Researcher: The target is the sporulation and cell division protein SsgA from Streptomyces: MREPDSCTQVAYRMLVRLVVAEGVDRPVLLDLSYDSADPYAVSLTFHMCTDTTVRWVVGRELLLDGLEKLTGVGDVQVWPCRDPAADKVHIALCPCPKQEAVVVTAPAQTLGAFLRRTLAVVPTGSEDRHLDMDGAVHQLLSGPGESLR

The starting nanobody, numbered sequentially, is: QVQLVESGGGLVQAGGSLTLSCVASGRTDIIKIMGWFRQAPGKEREFVAAINSKDGSTNYADSVKGRFTISRDDAKNTVYLQMNSLKPEETAVYYCAAAVIVAFESREEFYHYWGQGTQVTVSS

Folding the sequences together gives this model.
Amino acid sequence: MREPDSCTQVAYRMLVRLVVAEGVDRPVLLDLSYDSADPYAVSLTFHMCTDTTVRWVVGRELLLDGLEKLTGVGDVQVWPCRDPAADKVHIALCPCPKQEAVVVTAPAQTLGAFLRRTLAVVPTGSEDRHLDMDGAVHQLLSGPGESLR
Amino acid sequence: QVQLVESGGGLVQAGGSLTLSCVASGRTDIIKIMGWFRQAPGKEREFVAAINSKDGSTNYADSVKGRFTISRDDAKNTVYLQMNSLKPEETAVYYCAAAVIVAFESREEFYHYWGQGTQVTVSS
């Protein structure tokens, strides 16, 4: 059994602002995690009040690009605040086809620091060298109706 | 990928009317909300009106309800702001904005594309 070491995982915790109504934002605790065994993905875990958590998995490249410019199609968009001195990045999460997005605002420097740590573990362009081969084989063999994903 | 160009600004007497236009070009298929904001000298930019690109529903700032009307012409990729009964305090640069998400329409941070603005001056 291989145990992960400190060089294979990156984890940060930060406060973000969740928009809950017109003119009303509330702080929410966000856990960011990255594991080199899943090198393209970042896990975002939001700790809502009353012990509820909500977890999203988003592309690392989407977050990296979104710190610089509007990035993302589909259920996640990321874009920086227009004022770069404001230290803010916006993340829109659209969990279903009901069309309304949930928007959080995160500190851009802290998200950037997290992502830089992940790039020290797995640089851009070297992600394929770190893929979990056991997980990839299992995924190929487990497809519904014998189709592959 | 989206460009917005406003027109129709100018000088008008208090109590008068003016229509602003905003033409969208580029990747207009991704636009979900079109909105108008304004910024008076020395003040923060504020929401005026928005229209949903799919269902045509509208939202207005309280200060303009009943006097301003937002509408759209999908064939021309154009959004209009009809401003009636204008007041001197409505002197501002008016900005067209577009969002690729549906969220709280009065929040300027949720709009991803902006025009350069058109000046409206309402004289006493």

Modeller: All structures and binding effects here are computed, not measured.

Researcher: Is R107L with H112K, both in the nanobody's CDR3, an upgrade for binding?

Modeller: No, it's a large predicted downgrade. R107 forms a salt bridge with the target's D25, which leucine cannot, and H112 rests against the target's L70 and W79. The variant has no reliable pose, so its contacts are unknown.

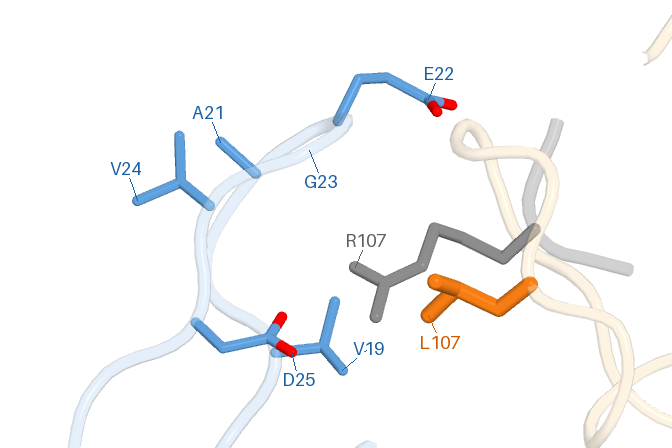
R107L overlaid on the earlier pose near the target's V19 and D25, with old side chains gray, new ones orange and target residues blue. In every panel, a dashed line is a polar contact in that particular model; some don't hold up in repeat predictions, and the text doesn't count them.

Researcher: Evaluate E109V with H112I in CDR3: better, worse or equivalent?

Modeller: A far worse binder, by prediction. E109 lies against the target's H90, its backbone hydrogen-bonded to W79. Again the variant cannot be placed confidently. Both rounds replace H112, so its ring may matter, though neither isolates it.

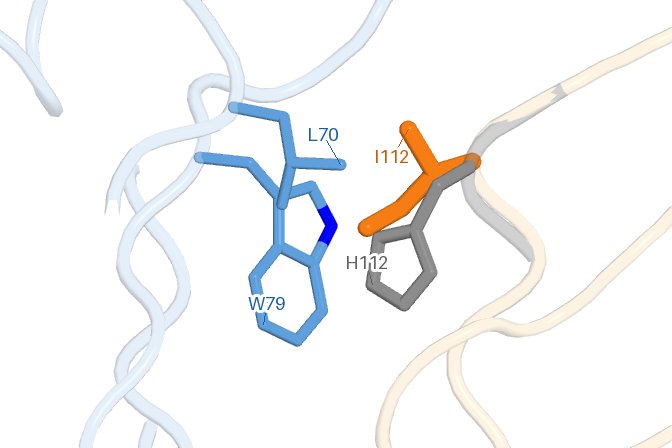
H112I overlaid on the earlier pose, beside the target's L70 and W79.

Researcher: What verdict would you give E105A with S106G in CDR3?

Modeller: Favourable; predicted binding goes up, making this the current lead. E105 only grazes the target's E22, while S106 hydrogen-bonds to it. Afterwards both positions bond to E22 through their backbones. Removing a like charge and adding glycine's flexibility plausibly help the loop settle.

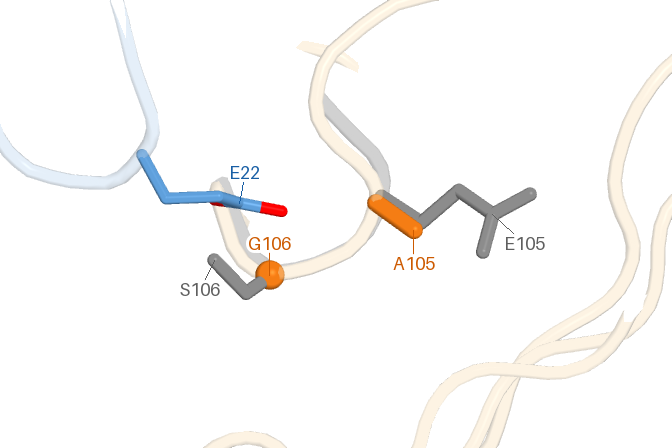
S106G and E105A beside the target's E22.

Researcher: Is K54T in CDR2 with V102I in CDR3 an upgrade?

Modeller: Yes, a predicted upgrade, and both carry forward. The longer I102 keeps valine's backbone bond to the target's A101 and extends its reach from E100 to K98 and Q99. The nanobody's K32 gains a hydrogen bond to the target's P97 backbone. Position 54 makes no lasting contact either way, but could contribute indirectly.

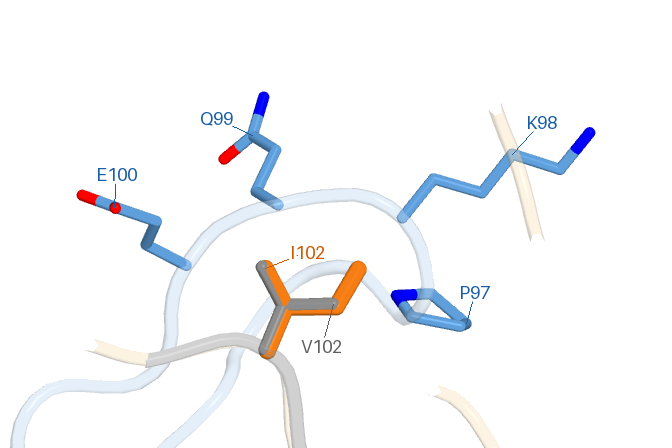
V102I alongside the target's P97 to E100.

Researcher: Evaluate E109D with F110W in CDR3.

Modeller: Equivalent in the predictions, so the current lead stays. D109 adds contact with the target's C81 and a hydrogen bond to H90. W110 keeps phenylalanine's contacts with the target's V19 and V103, adding W79 and H90. Extra contacts bring no evident gain.

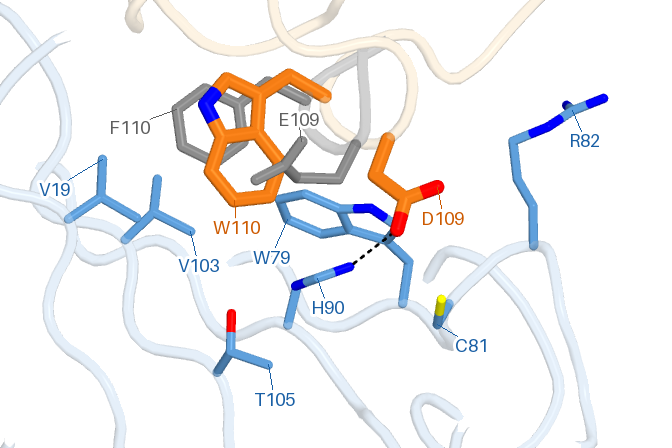
F110W and E109D near the target's V19, W79, H90 and V103.

Researcher: Your verdict on F104M with Y113D in CDR3?

Modeller: Unfavourable; predicted binding falls steeply. F104 covers the target's V19 through E22, whereas methionine misses E22. Y113 leans on the target's L70, a hydrophobic contact that charged aspartate loses. The nanobody's K32 and G106 also lose their hydrogen bonds.

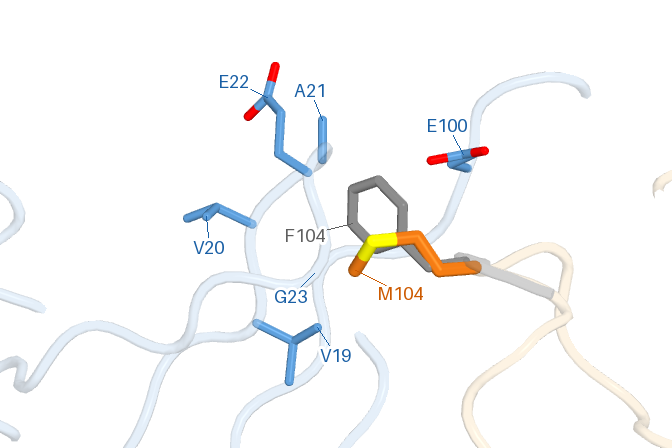
F104M against the target's V19 to G23.

Researcher: Is I101V with F104I in CDR3 an upgrade?

Modeller: No, a predicted downgrade. I101 touches the target's Q77, W79 and A92; valine reaches only Q77. I104 loses the target's V19 and V20, and G106's bond to E22 disappears. These smaller side chains probably leave hydrophobic surface uncovered.

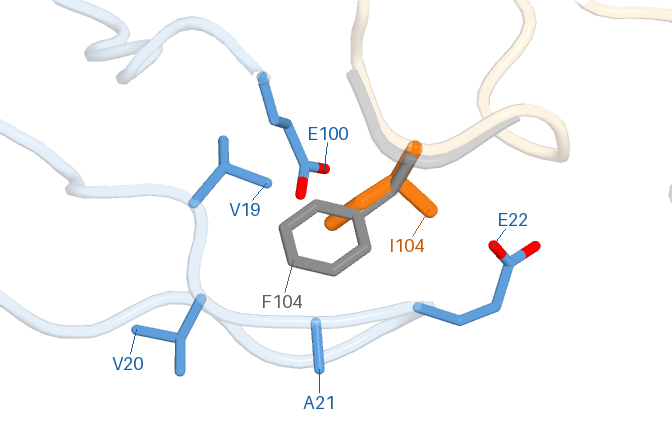
F104I beside the target's V19 to E22.

Researcher: Evaluate G106R with E109T in CDR3.

Modeller: A worse binder, as modelled. R106 keeps the backbone bond and adds contact with the target's E22, while T109 retains W79 and H90. The contacts don't explain the decline.

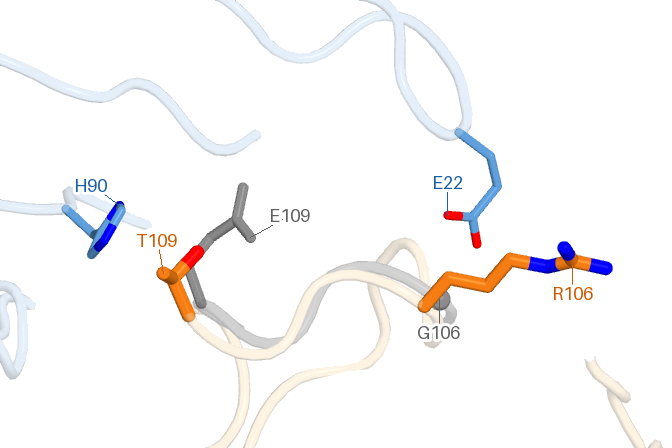
E109T and G106R with the target's H90 and E22.

Researcher: Your verdict on K32F in CDR1 with R107K?

Modeller: Unfavourable; expected binding goes down. F32 trades the bond to the target's P97 for contact with K98, which the nanobody's T54 also meets. Framework residue W114 leaves the target's R82. K107 stays positive yet loses V19 and the D25 salt bridge, suggesting that arginine's reach and shape matter.

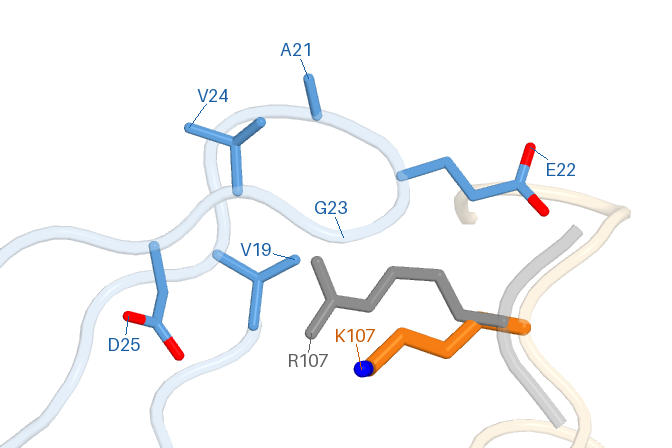
R107K near the target's V19, E22 and D25.

Researcher: Is A99S with F110L in CDR3 an upgrade?

Modeller: Yes, a predicted upgrade that becomes the current lead. Position 99 has no stable contact before or after. L110 meets the target's W79 in place of V19 and V103, while R107 gains contact with the target's E22 and a bond to V24's backbone. The loop may seat better, though neither substitution earns sole credit.

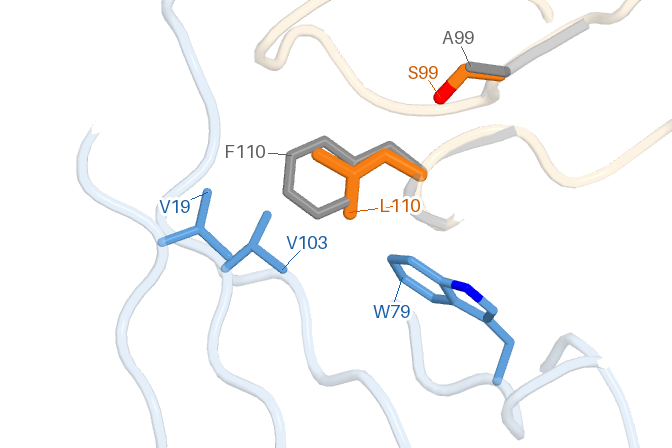
F110L and A99S, with the target's V19, W79 and V103.

Researcher: Evaluate K32W with E109D.

Modeller: A worse binder, computationally. W32 touches the target's K98 but cannot keep lysine's bond to P97. D109 preserves glutamate's contacts, while R107 loses its bond to the target's V24. Those lost bonds may account for the drop.

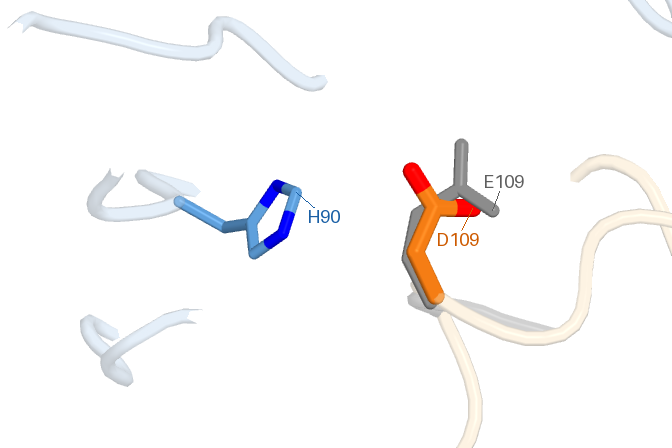
E109D beside the target's H90.

Researcher: Your verdict on L110V with Y113V?

Modeller: Unfavourable; predicted binding drops sharply. V110 shifts from the target's W79 to V103, and V113 doesn't hold L70. F104, A105 and G106 all release the target's E22, and E109 approaches the like-charged D25. Shortening these side chains seems to unsettle the wider loop.

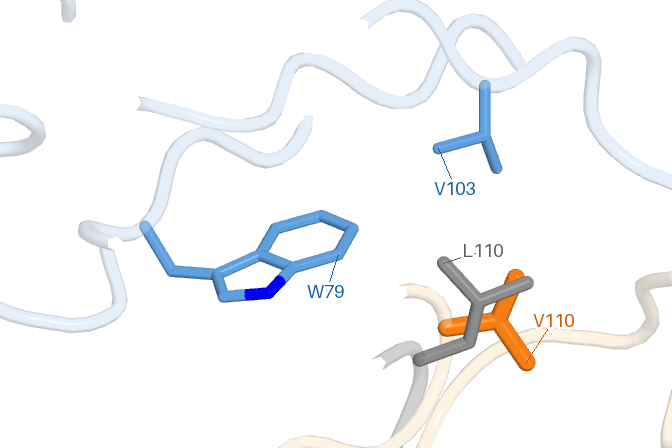
L110V with the target's W79 and V103.

Researcher: Is F104Y with E109H an upgrade?

Modeller: No, a predicted downgrade. Y104 keeps the ring's contacts, adding the target's E100 and a hydrogen bond to V20's backbone. H109 retains W79 and H90, and R107 shifts from the target's E22 to G23. Nothing there clearly explains the loss.

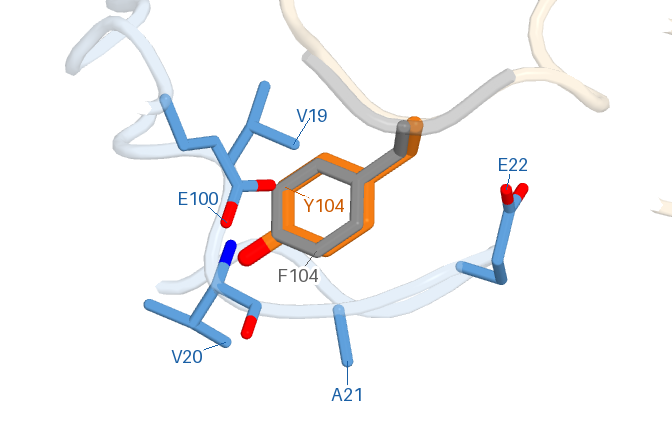
F104Y against the target's V19 to E22 and E100.

Researcher: Evaluate V100T with R107H in CDR3.

Modeller: A far worse binder, by prediction. T100 exchanges valine's contact with the target's L70 for hydrogen bonds to Q77, and E109 gains bonds to R82 and H90. But the shorter H107 loses the salt bridge and the bonds to the target's A21 and V24 backbones, and positions 104 to 106 release E22. Those losses probably dominate.

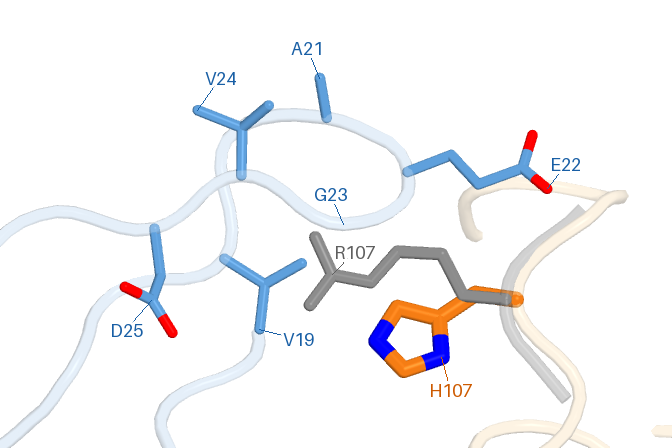
R107H near the target's V19 and A21 to D25.

Researcher: Your verdict on I101L with Y113A?

Modeller: Unfavourable; modelled binding falls a long way. L101 keeps the target's A92 but swaps Q77 and A101 for W79. A113 loses L70, and R107's bond to V24 goes. Every replacement of Y113 forfeits L70, suggesting that its large ring is needed to reach.

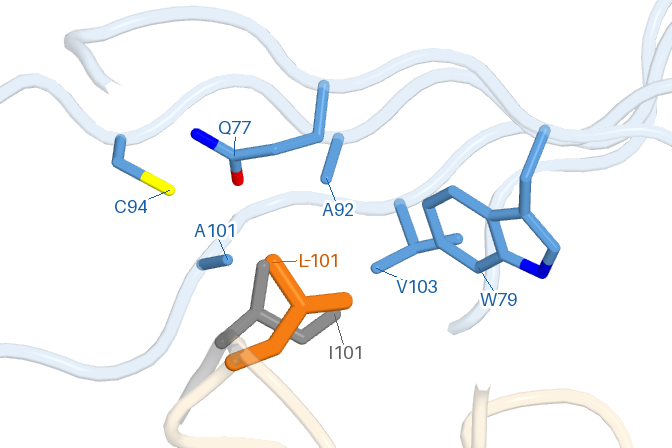
I101L among the target's Q77, W79, A92 and A101.

Researcher: Is I101T with R107Y an upgrade?

Modeller: No, a large predicted downgrade. Polar T101 hydrogen-bonds to the target's Q77 but gives up A92 and A101. Uncharged Y107 keeps only V19. E109 gains a bond to the target's H90, while F104 and A105 lose E22. Scattered new bonds apparently cannot replace hydrophobic packing and arginine's network.

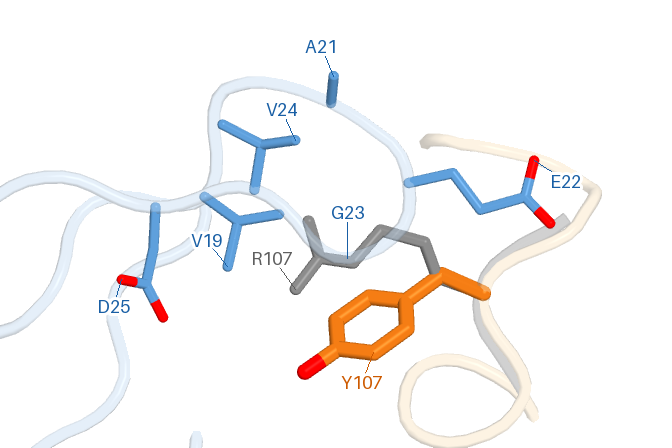
R107Y near the target's V19 and D25.

Researcher: Evaluate K32W with V100Q.

Modeller: Equivalent, as computed, so neither is kept. W32 again trades the target's P97 for K98. Q100 retains L70 and hydrogen-bonds to the target's G72 and Q77, though I101 loses Q77. Gains and losses may cancel.

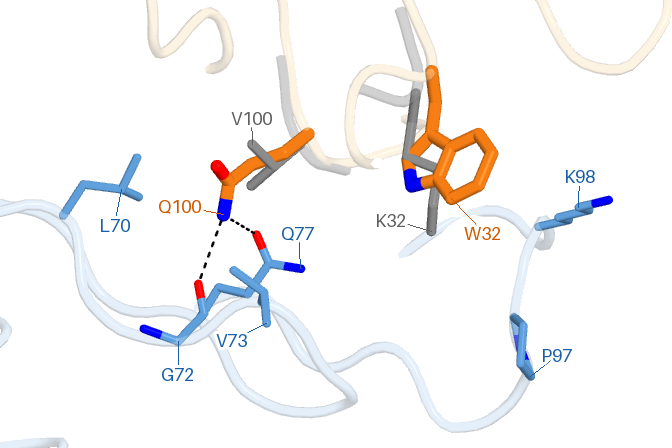
V100Q and K32W with the target's L70, G72, Q77, P97 and K98.

Researcher: Your verdict on I101F with R107V?

Modeller: Unfavourable; predicted binding plunges. No dependable pose emerges. Phenylalanine may crowd isoleucine's site beside the target's A92 and A101, and valine cannot supply arginine's polar bonds.

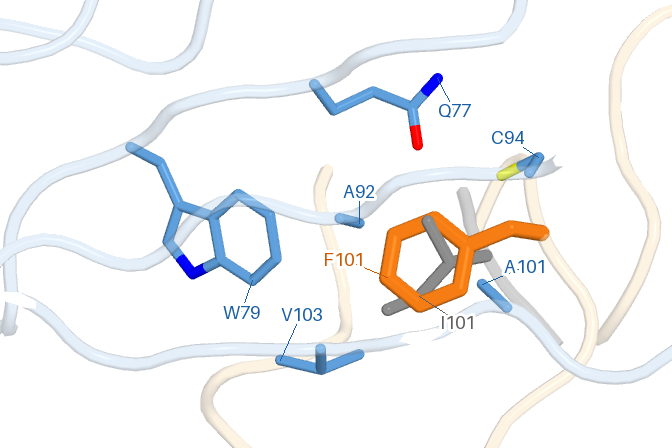
I101F among the target's Q77, W79, A92 and A101.

Researcher: Which design is best overall?

Modeller: The one carrying K54T, A99S, V102I, E105A, S106G and F110L. It is predicted to bind far better than the start, with a confidently modelled interface.

Its sequence is: QVQLVESGGGLVQAGGSLTLSCVASGRTDIIKIMGWFRQAPGKEREFVAAINSTDGSTNYADSVKGRFTISRDDAKNTVYLQMNSLKPEETAVYYCAASVIIAFAGREELYHYWGQGTQVTVSS

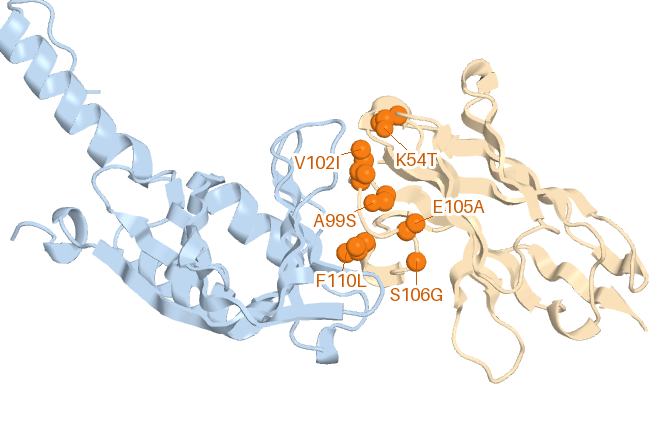
The final complex, with the target pale blue, the nanobody pale orange and side chains that differ from the start as orange spheres.

Researcher: What does this target want from a binder?

Modeller: The predictions favour a CDR3 combining hydrophobic packing with well-placed polar bonds, although paired substitutions leave individual contributions uncertain. They favour arginine at 107 for the target's D25 and nearby backbone, and small, uncharged residues at 105 and 106 beside E22. Isoleucine suits 101 and 102, near the target's A92 and K98 to A101, and phenylalanine suits 104, across V19 to E22. L110, H112 and Y113 cover the target's W79 and L70, while E109 meets H90 and CDR1's K32 bonds to P97.

The predictions argue against replacing R107, even with lysine, shrinking Y113, changing I101 or F104, or assuming that more contacts mean tighter binding.